# Nanobody substitutions at the interface with ribosomal protein uL22

The target is large ribosomal subunit protein uL22 from Pelagibacter ubique.

Target sequence: MNKKKKINRTKVDTVRSVNNNIRSSVRKLNPILKAIVGKKVDVAIRELQFSAKRITREIRKTVSSAVANAENNNQYDIDKLIVKEAYCGKKVVMKRFRPRAKGRAAPILKPYSTITIILSEAKQMESHGSKS

Starting nanobody, numbered sequentially: QVKLQESGGGLVQPGESLTLSCAVSVRLSNSWLLGWYRQAPGKQREMVASIFGRTNTYYLDSVKGRFTVSRDNTKNTVKLQMNSLKPEDTAIYYCNAIRFGRPGEEAYWGQGTQVTVSS

Computed backbone of the complex, before any changes:
Amino acid sequence: MNKKKKINRTKVDTVRSVNNNIRSSVRKLNPILKAIVGKKVDVAIRELQFSAKRITREIRKTVSSAVANAENNNQYDIDKLIVKEAYCGKKVVMKRFRPRAKGRAAPILKPYSTITIILSEAKQMESHGSKS
Amino acid sequence: QVKLQESGGGLVQPGESLTLSCAVSVRLSNSWLLGWYRQAPGKQREMVASIFGRTNTYYLDSVKGRFTVSRDNTKNTVKLQMNSLKPEDTAIYYCNAIRFGRPGEEAYWGQGTQVTVSS
Repeated sequence: MNKKKKINRTKVDTVRSVNNNIRSSVRKLNPILKAIVGKKVDVAIRELQFSAKRITREIRKTVSSAVANAENNNQYDIDKLIVKEAYCGKKVVMKRFRPRAKGRAAPILKPYSTITIILSEAKQMESHGSKS
Repeated sequence: QVKLQESGGGLVQPGESLTLSCAVSVRLSNSWLLGWYRQAPGKQREMVASIFGRTNTYYLDSVKGRFTVSRDNTKNTVKLQMNSLKPEDTAIYYCNAIRFGRPGEEAYWGQGTQVTVSS
């Protein structure tokens, strides 16, 4: 029986990155994000690189930022990083008003979304999983 | 301004080997995703092999067992060892790099090197 309590000092086993200025809809983002969940980061980036869509470039940037966050934390092995979660949400729609000579504004609605990428290491299993 | 320069292409006969090399103008680290793509005339560009970190490699199914990608961070190079070459491997081969850890970073591409496998 091995001692297990000393291992639980850190509870952070994920790394995240958020990109909150994505000029696209949740409907266009979701299929791409769902496709990369569960994949290693190099696989995810490779698949995103094949697409010419502007939106996949933004997703790649967000993944790259998450890898940078993991690399800055020496507790992560970047060889083993996987996309644990990848999701988006609707940002508050920004209205941009054009000033007009008569004081009326012409609202311009621009859909924005937020992307969250969460990475974890694939190898978190303990080889001797002791339970007492 | 990262620059990638390929070398090692040429004309070979089927069954022969080539080693492609790509020199990167900046220091490499294991957080670079490095790879090789190829494009045959009239076809879309396809990934042939990539390496991320020390041990995380990917190979296109048709080249598995014949091609080996490697990196040498001290020489700022990535190599593609191509064994048992076939006429279907004829293409322009491009070096590709993505530097993780630089938000806003695009993929970098080399100019390509021609590999021709003839009968």

All structures and binding effects described here, however plausible, are computed rather than measured.

Round 1. The G101T variant is predicted to associate with the target more readily than the starting design. In CDR3, Gly101 donates or accepts a backbone hydrogen bond with target Ser64, whereas Thr101 only grazes Ser64, Ser65 and Ala68 on that helix. These contacts do not explain the gain. The variant becomes the baseline.

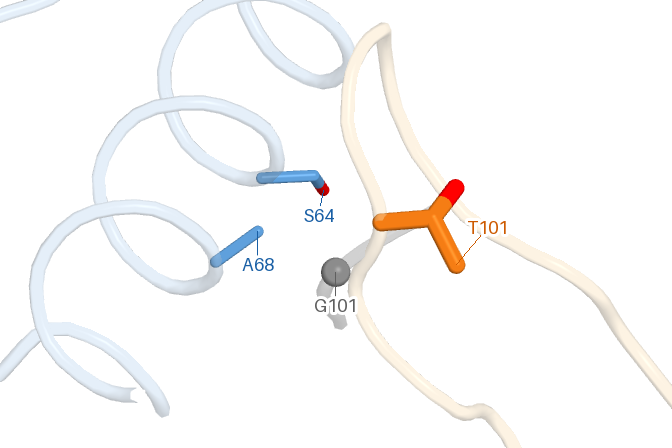
G101T beside target Ser64 and Ala68, with the old side chain gray, the new one orange and target residues blue. In every panel, a dashed line is a polar contact in that particular model; some don't hold up in repeat predictions, and the text doesn't count them.

Round 2. E105D leaves predicted binding essentially unaffected. Like the glutamate, the shorter Asp105 in CDR3 forms a salt bridge with target Arg60 and a hydrogen bond with Ser64. It also rests against Ser64, and binder Leu33 and Met47 gain contacts with target Ile45 and Phe50, without net benefit. The baseline is unchanged.

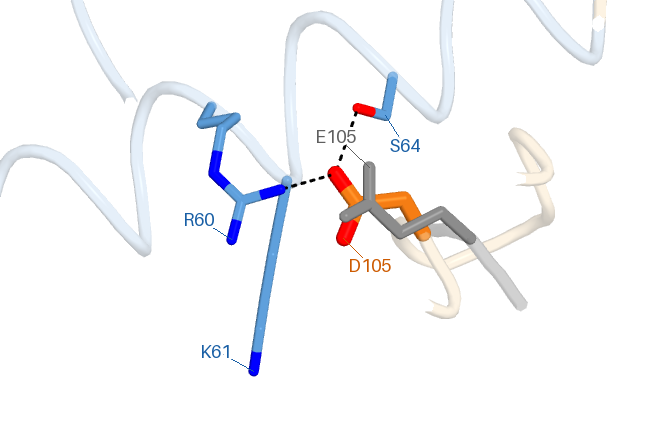
E105D with target Arg60, Lys61 and Ser64.

Round 3. After Y58E, the binder is expected to bind more loosely. Both side chains at this CDR2 position lie against target Arg46, but glutamate forms no salt bridge with it. A broad aromatic ring probably suits the arginine better than a flexible acid does. Tyr58 stays.

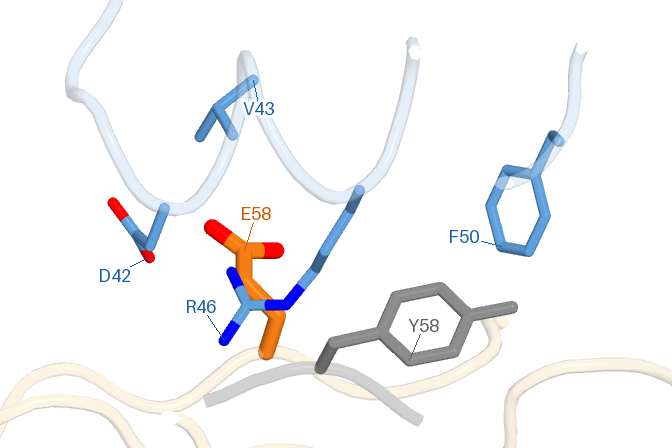
Y58E with target Asp42, Val43, Arg46 and Phe50.

Round 4. With G53D in place, the binder falls far short of the baseline in predicted binding. Gly53 in CDR2 lightly contacts target Asp79, and the variant cannot be placed reliably on the target. Charge repulsion is possible, as is a need for glycine's small size or backbone freedom. The substitution is dropped.

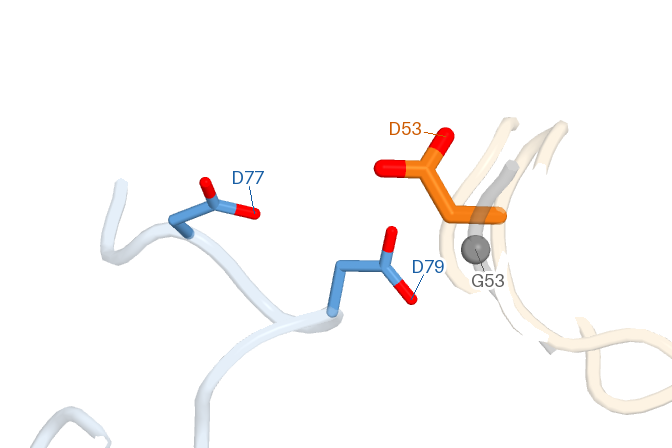
G53D with target Asp77 and Asp79.

Round 5. Carrying N56Y, the binder is predicted to bind far worse than the baseline. Asn56 in CDR2 sits against target Asp42 and hydrogen bonds with Lys40 and the Asp79 backbone. With tyrosine, no dependable binding arrangement emerges, suggesting that a bulky ring cannot replace the amide in this polar network. Asn56 is retained.

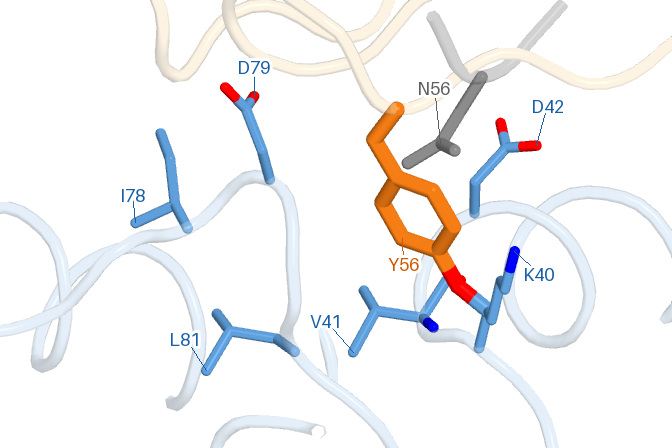
N56Y with target Lys40, Asp42, Asp79 and their neighbors.

Round 6. Judged against the baseline, R102Y/E105S confers diminished predicted binding. In CDR3, Arg102 lies against target Asn69, while Tyr102 merely brushes Ala68. Ser105 gives up the salt bridge to target Arg60 and the hydrogen bond to Ser64. Binder Met47 gains contact with target Phe50, evidently too little to compensate. The loss cannot be assigned to either substitution, and neither is kept.

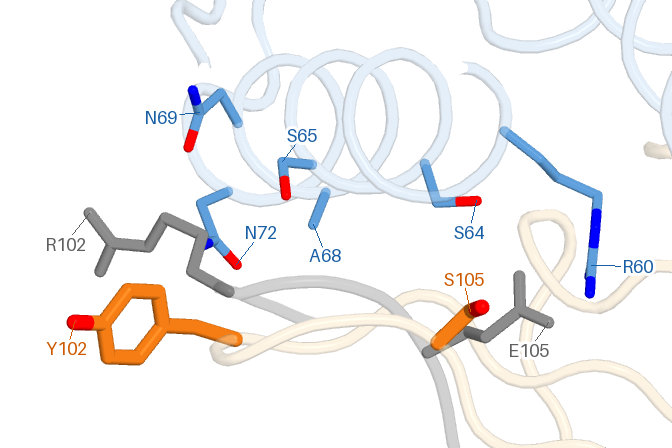
R102Y/E105S with target Arg60, Ser64, Ala68, Asn69 and their neighbors.

Round 7. The S31R variant is predicted to associate less readily than the baseline. Ser31 in CDR1 hydrogen bonds with target Glu71 and contacts Ile78. Arg31 leaves Ile78 but reaches Ala68, forms a salt bridge with Glu71 and hydrogen bonds with Asn72. Binder Arg54 also pairs with target Asp77. The added polar contacts do not account for the decline, though immobilizing and desolvating a long side chain may cost more than they return. Ser31 stays.

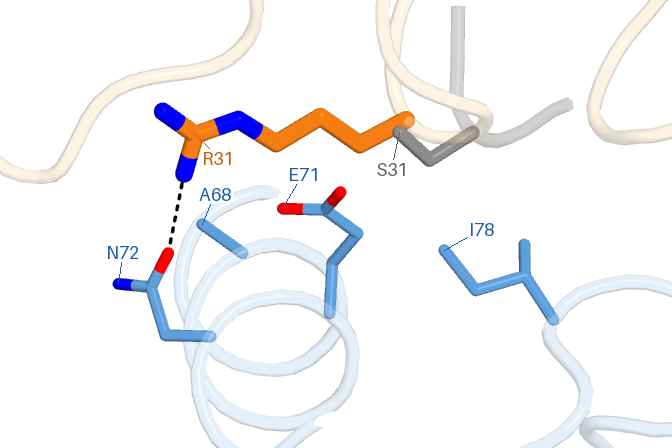
S31R with target Ala68, Glu71, Asn72 and Ile78.

Round 8. G53H sharply diminishes predicted binding. The glycine's light contact with target Asp79 again gives way to an uncertain placement of the binder. Because histidine fails as aspartate does, limited space or a glycine-dependent CDR2 conformation is a likelier cause than charge alone. Gly53 is retained.

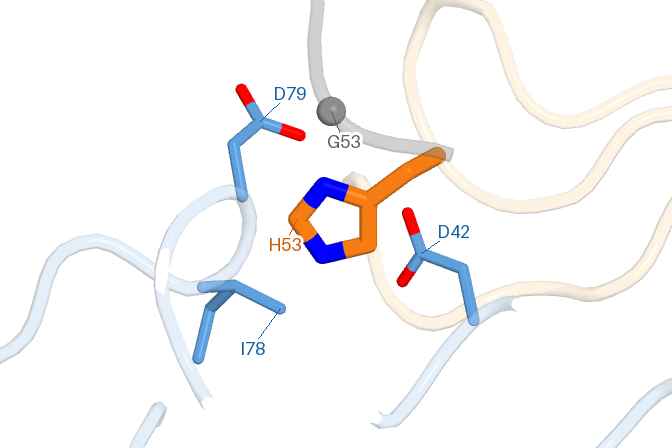
G53H with target Asp42, Ile78 and Asp79.

Round 9. After T101L, the binder is expected to bind much more loosely. Thr101 skims target Ser64, Ser65 and Ala68, but Leu101 keeps only a faint contact with Ala68. Such marginal contacts hardly explain so large a loss. Together with round 1, the result suggests that a compact, beta-branched residue supports the CDR3 shape better than glycine or leucine. Thr101 stays.

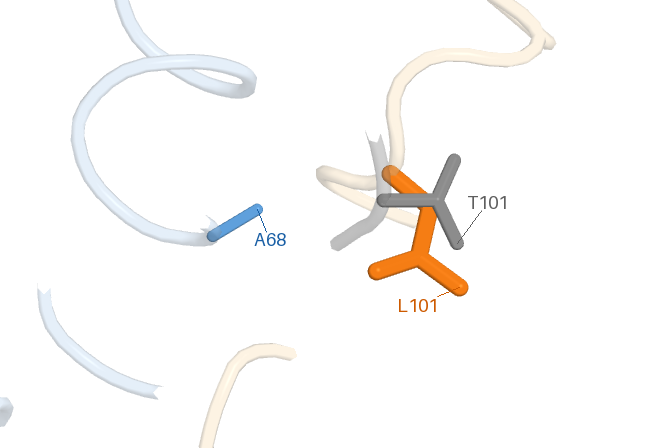
T101L with target Ala68.

Round 10. With E105T in place, the binder roughly matches the baseline in predicted binding. Thr105 loses the salt bridge to target Arg60 but rests against Ser64 and hydrogen bonds with it through the backbone. Binder Thr101 and Arg102 gain backbone hydrogen bonds with target Ser64 and Ser65, and Met47 meets target Phe50. These gains may offset the missing charge pair, which appears replaceable. The baseline is unchanged.

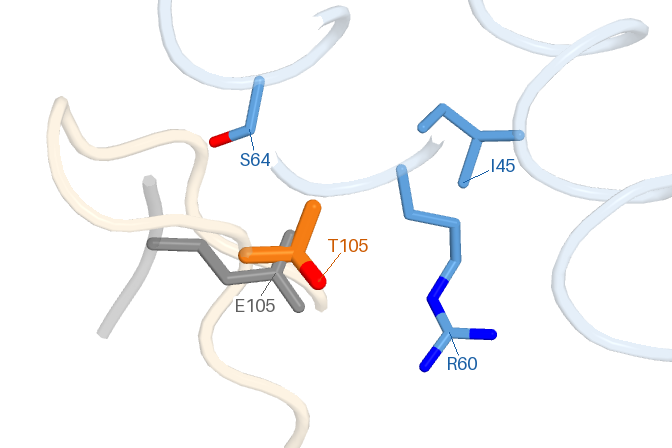
E105T with target Ile45, Arg60 and Ser64.

Round 11. Carrying F52Y, the binder is predicted to bind worse than the baseline. Phe52 in CDR2 nestles among target Val41, Asp42 and Ile78, whereas Tyr52 retains only Val41. The added hydroxyl probably fits poorly in this largely nonpolar patch and displaces the ring. Phe52 is retained.

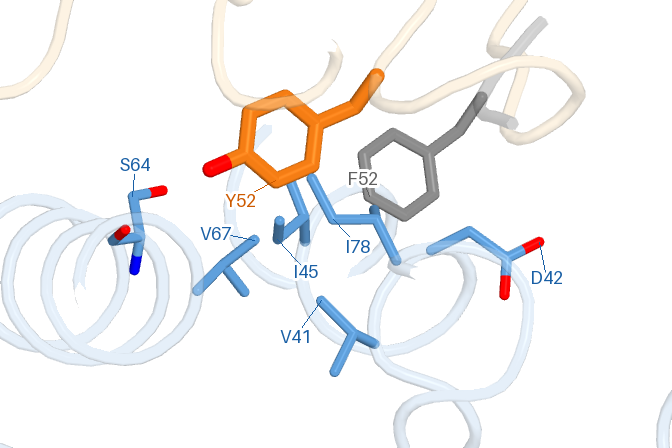
F52Y with target Val41, Asp42, Ile78 and their neighbors.

Round 12. Relative to the baseline, I98L confers improved predicted binding. Both isomers at this CDR3 position make only glancing contact with target Gln49, so the interface offers no explanation. The different branching may help the loop settle. Leu98 joins Thr101 in the baseline.

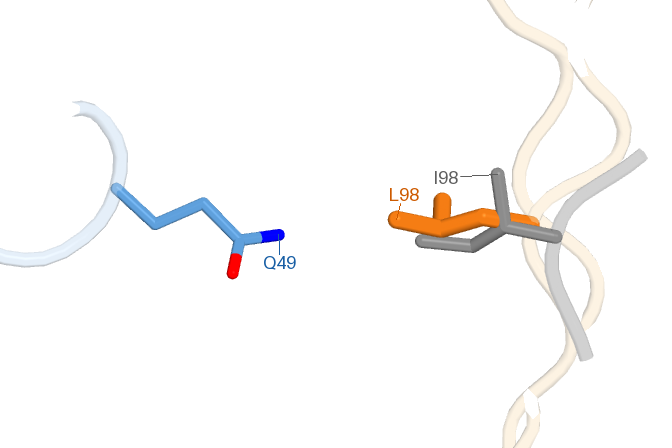
I98L with target Gln49.

Round 13. The E105D variant, now built on Leu98, is predicted to associate more readily than the baseline. Asp105 preserves the salt bridge to target Arg60 and the hydrogen bond to Ser64, while its close packing shifts from Arg60 to Ser64. Binder Ser50 gains a hydrogen bond with target Arg46. The same substitution is neutral in round 2, so its benefit may depend on the surrounding loop. Asp105 is carried forward.

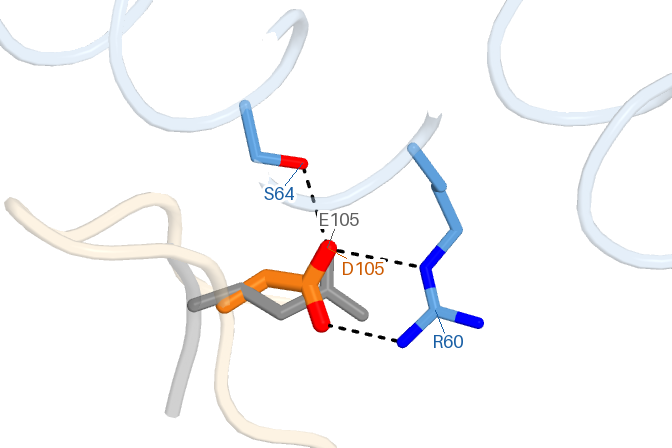
E105D with target Arg60 and Ser64.

Round 14. F100L/P103S enhances predicted binding. In CDR3, Leu100 keeps the phenylalanine's contacts with target Ile45, Ser64 and Val67 but not Ala68. Pro103 grazes target Lys61 and Ser65, and Ser103 only the latter. Binder Arg102 gains a backbone hydrogen bond with target Ser65 and Asp105 reaches target Lys61, while Ser31 loses its packing against target Glu71. A smaller hydrophobe and a freer backbone may seat the loop better, but their contributions cannot be separated. Both enter the baseline.

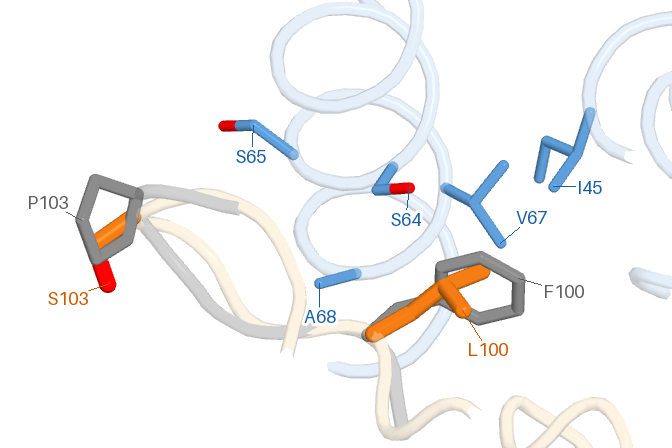
F100L/P103S with target Ile45, Ser64, Ser65, Val67 and Ala68.

Round 15. After S103Y, the binder is expected to bind about as before. Tyrosine, like serine, makes only marginal contact with target Ser65, so the ring probably points away from the interface. Ser103 stays.

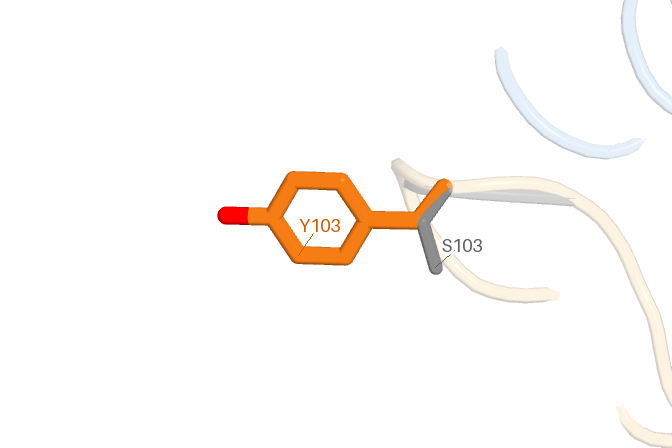
S103Y, with no target residue close enough to be drawn.

Round 16. With N56Q/L100M in place, the binder is on a par with the baseline in predicted binding. Gln56 keeps the contacts with target Lys40, Asp42 and Asp79 and adds a backbone hydrogen bond with Arg46. Met100 occupies the same Ile45, Ser64 and Val67 patch as leucine. Binder Leu33 shifts from target Ile45 to Arg46, and Ser31 regains packing against target Glu71. Conserved chemistry plausibly explains the tie, although opposing effects could cancel. Neither substitution is kept.

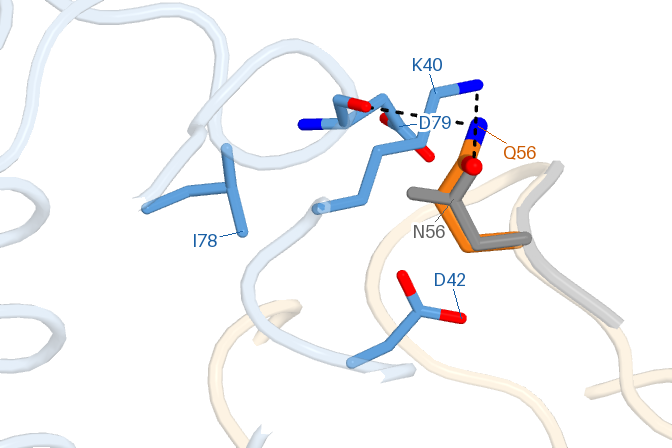
N56Q with target Lys40, Asp42, Ile78 and Asp79.

Round 17. Carrying S103D, the binder is predicted to bind much like the baseline. Asp103 gives up the serine's faint contact with target Ser65 and finds no lasting partner. Binder Ser31 packs against target Glu71 again, while Asp105 leaves target Lys61. Position 103 appears exposed and tolerant, and Ser103 is retained.

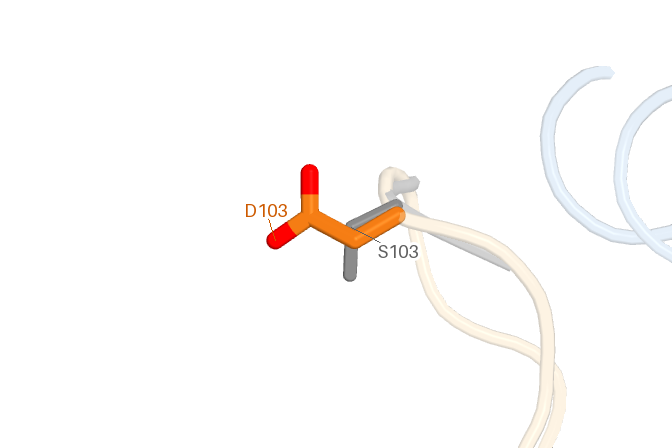
S103D, with no target residue near enough to be shown.

The best design is the round 14 variant, I98L/F100L/G101T/P103S/E105D, whose substitutions all lie in CDR3. It is predicted to bind far better than the starting nanobody, with a confidently modelled interface.

Final sequence: QVKLQESGGGLVQPGESLTLSCAVSVRLSNSWLLGWYRQAPGKQREMVASIFGRTNTYYLDSVKGRFTVSRDNTKNTVKLQMNSLKPEDTAIYYCNALRLTRSGDEAYWGQGTQVTVSS

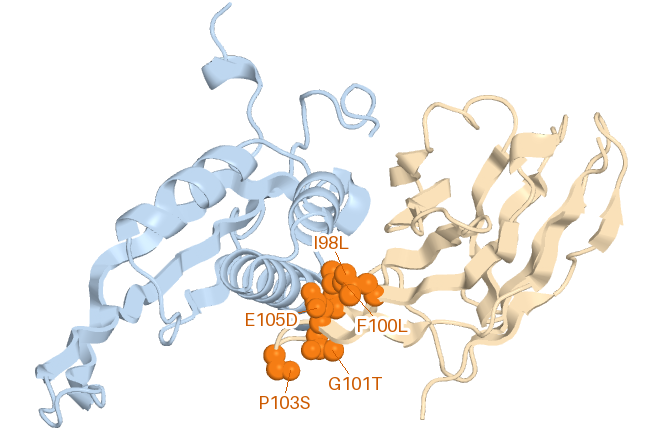
The final complex, with the target pale blue, the binder pale orange and side chains that differ from the start as orange spheres.

The predictions favor a binder that covers the target's nonpolar helical surface and satisfies the polar groups around it. Binder Phe52 fills the patch at target Val41, Val67 and Ile78, while Leu33 and a hydrophobe at 100, leucine in the best design, cover target Ile45. Binder Tyr58, Met47 and Ser50 engage target Arg46. An amide at binder position 56 links target Lys40 and Asp79, with Arg54 and Thr55 also bonding to Asp79, and small Ser29 and Ser31 bond to target Glu71.

In CDR3, the predictions favor Leu98, Thr101 and Asp105, the last pairing with target Arg60 and Ser64, while the Arg102 backbone bonds to target Ser65. Position 103 accepts varied side chains. They disfavor replacing binder Gly53, or placing tyrosine at 52 or 56, glutamate at 58, arginine at 31 or leucine at 101. Additional salt bridges alone do not ensure better predicted binding.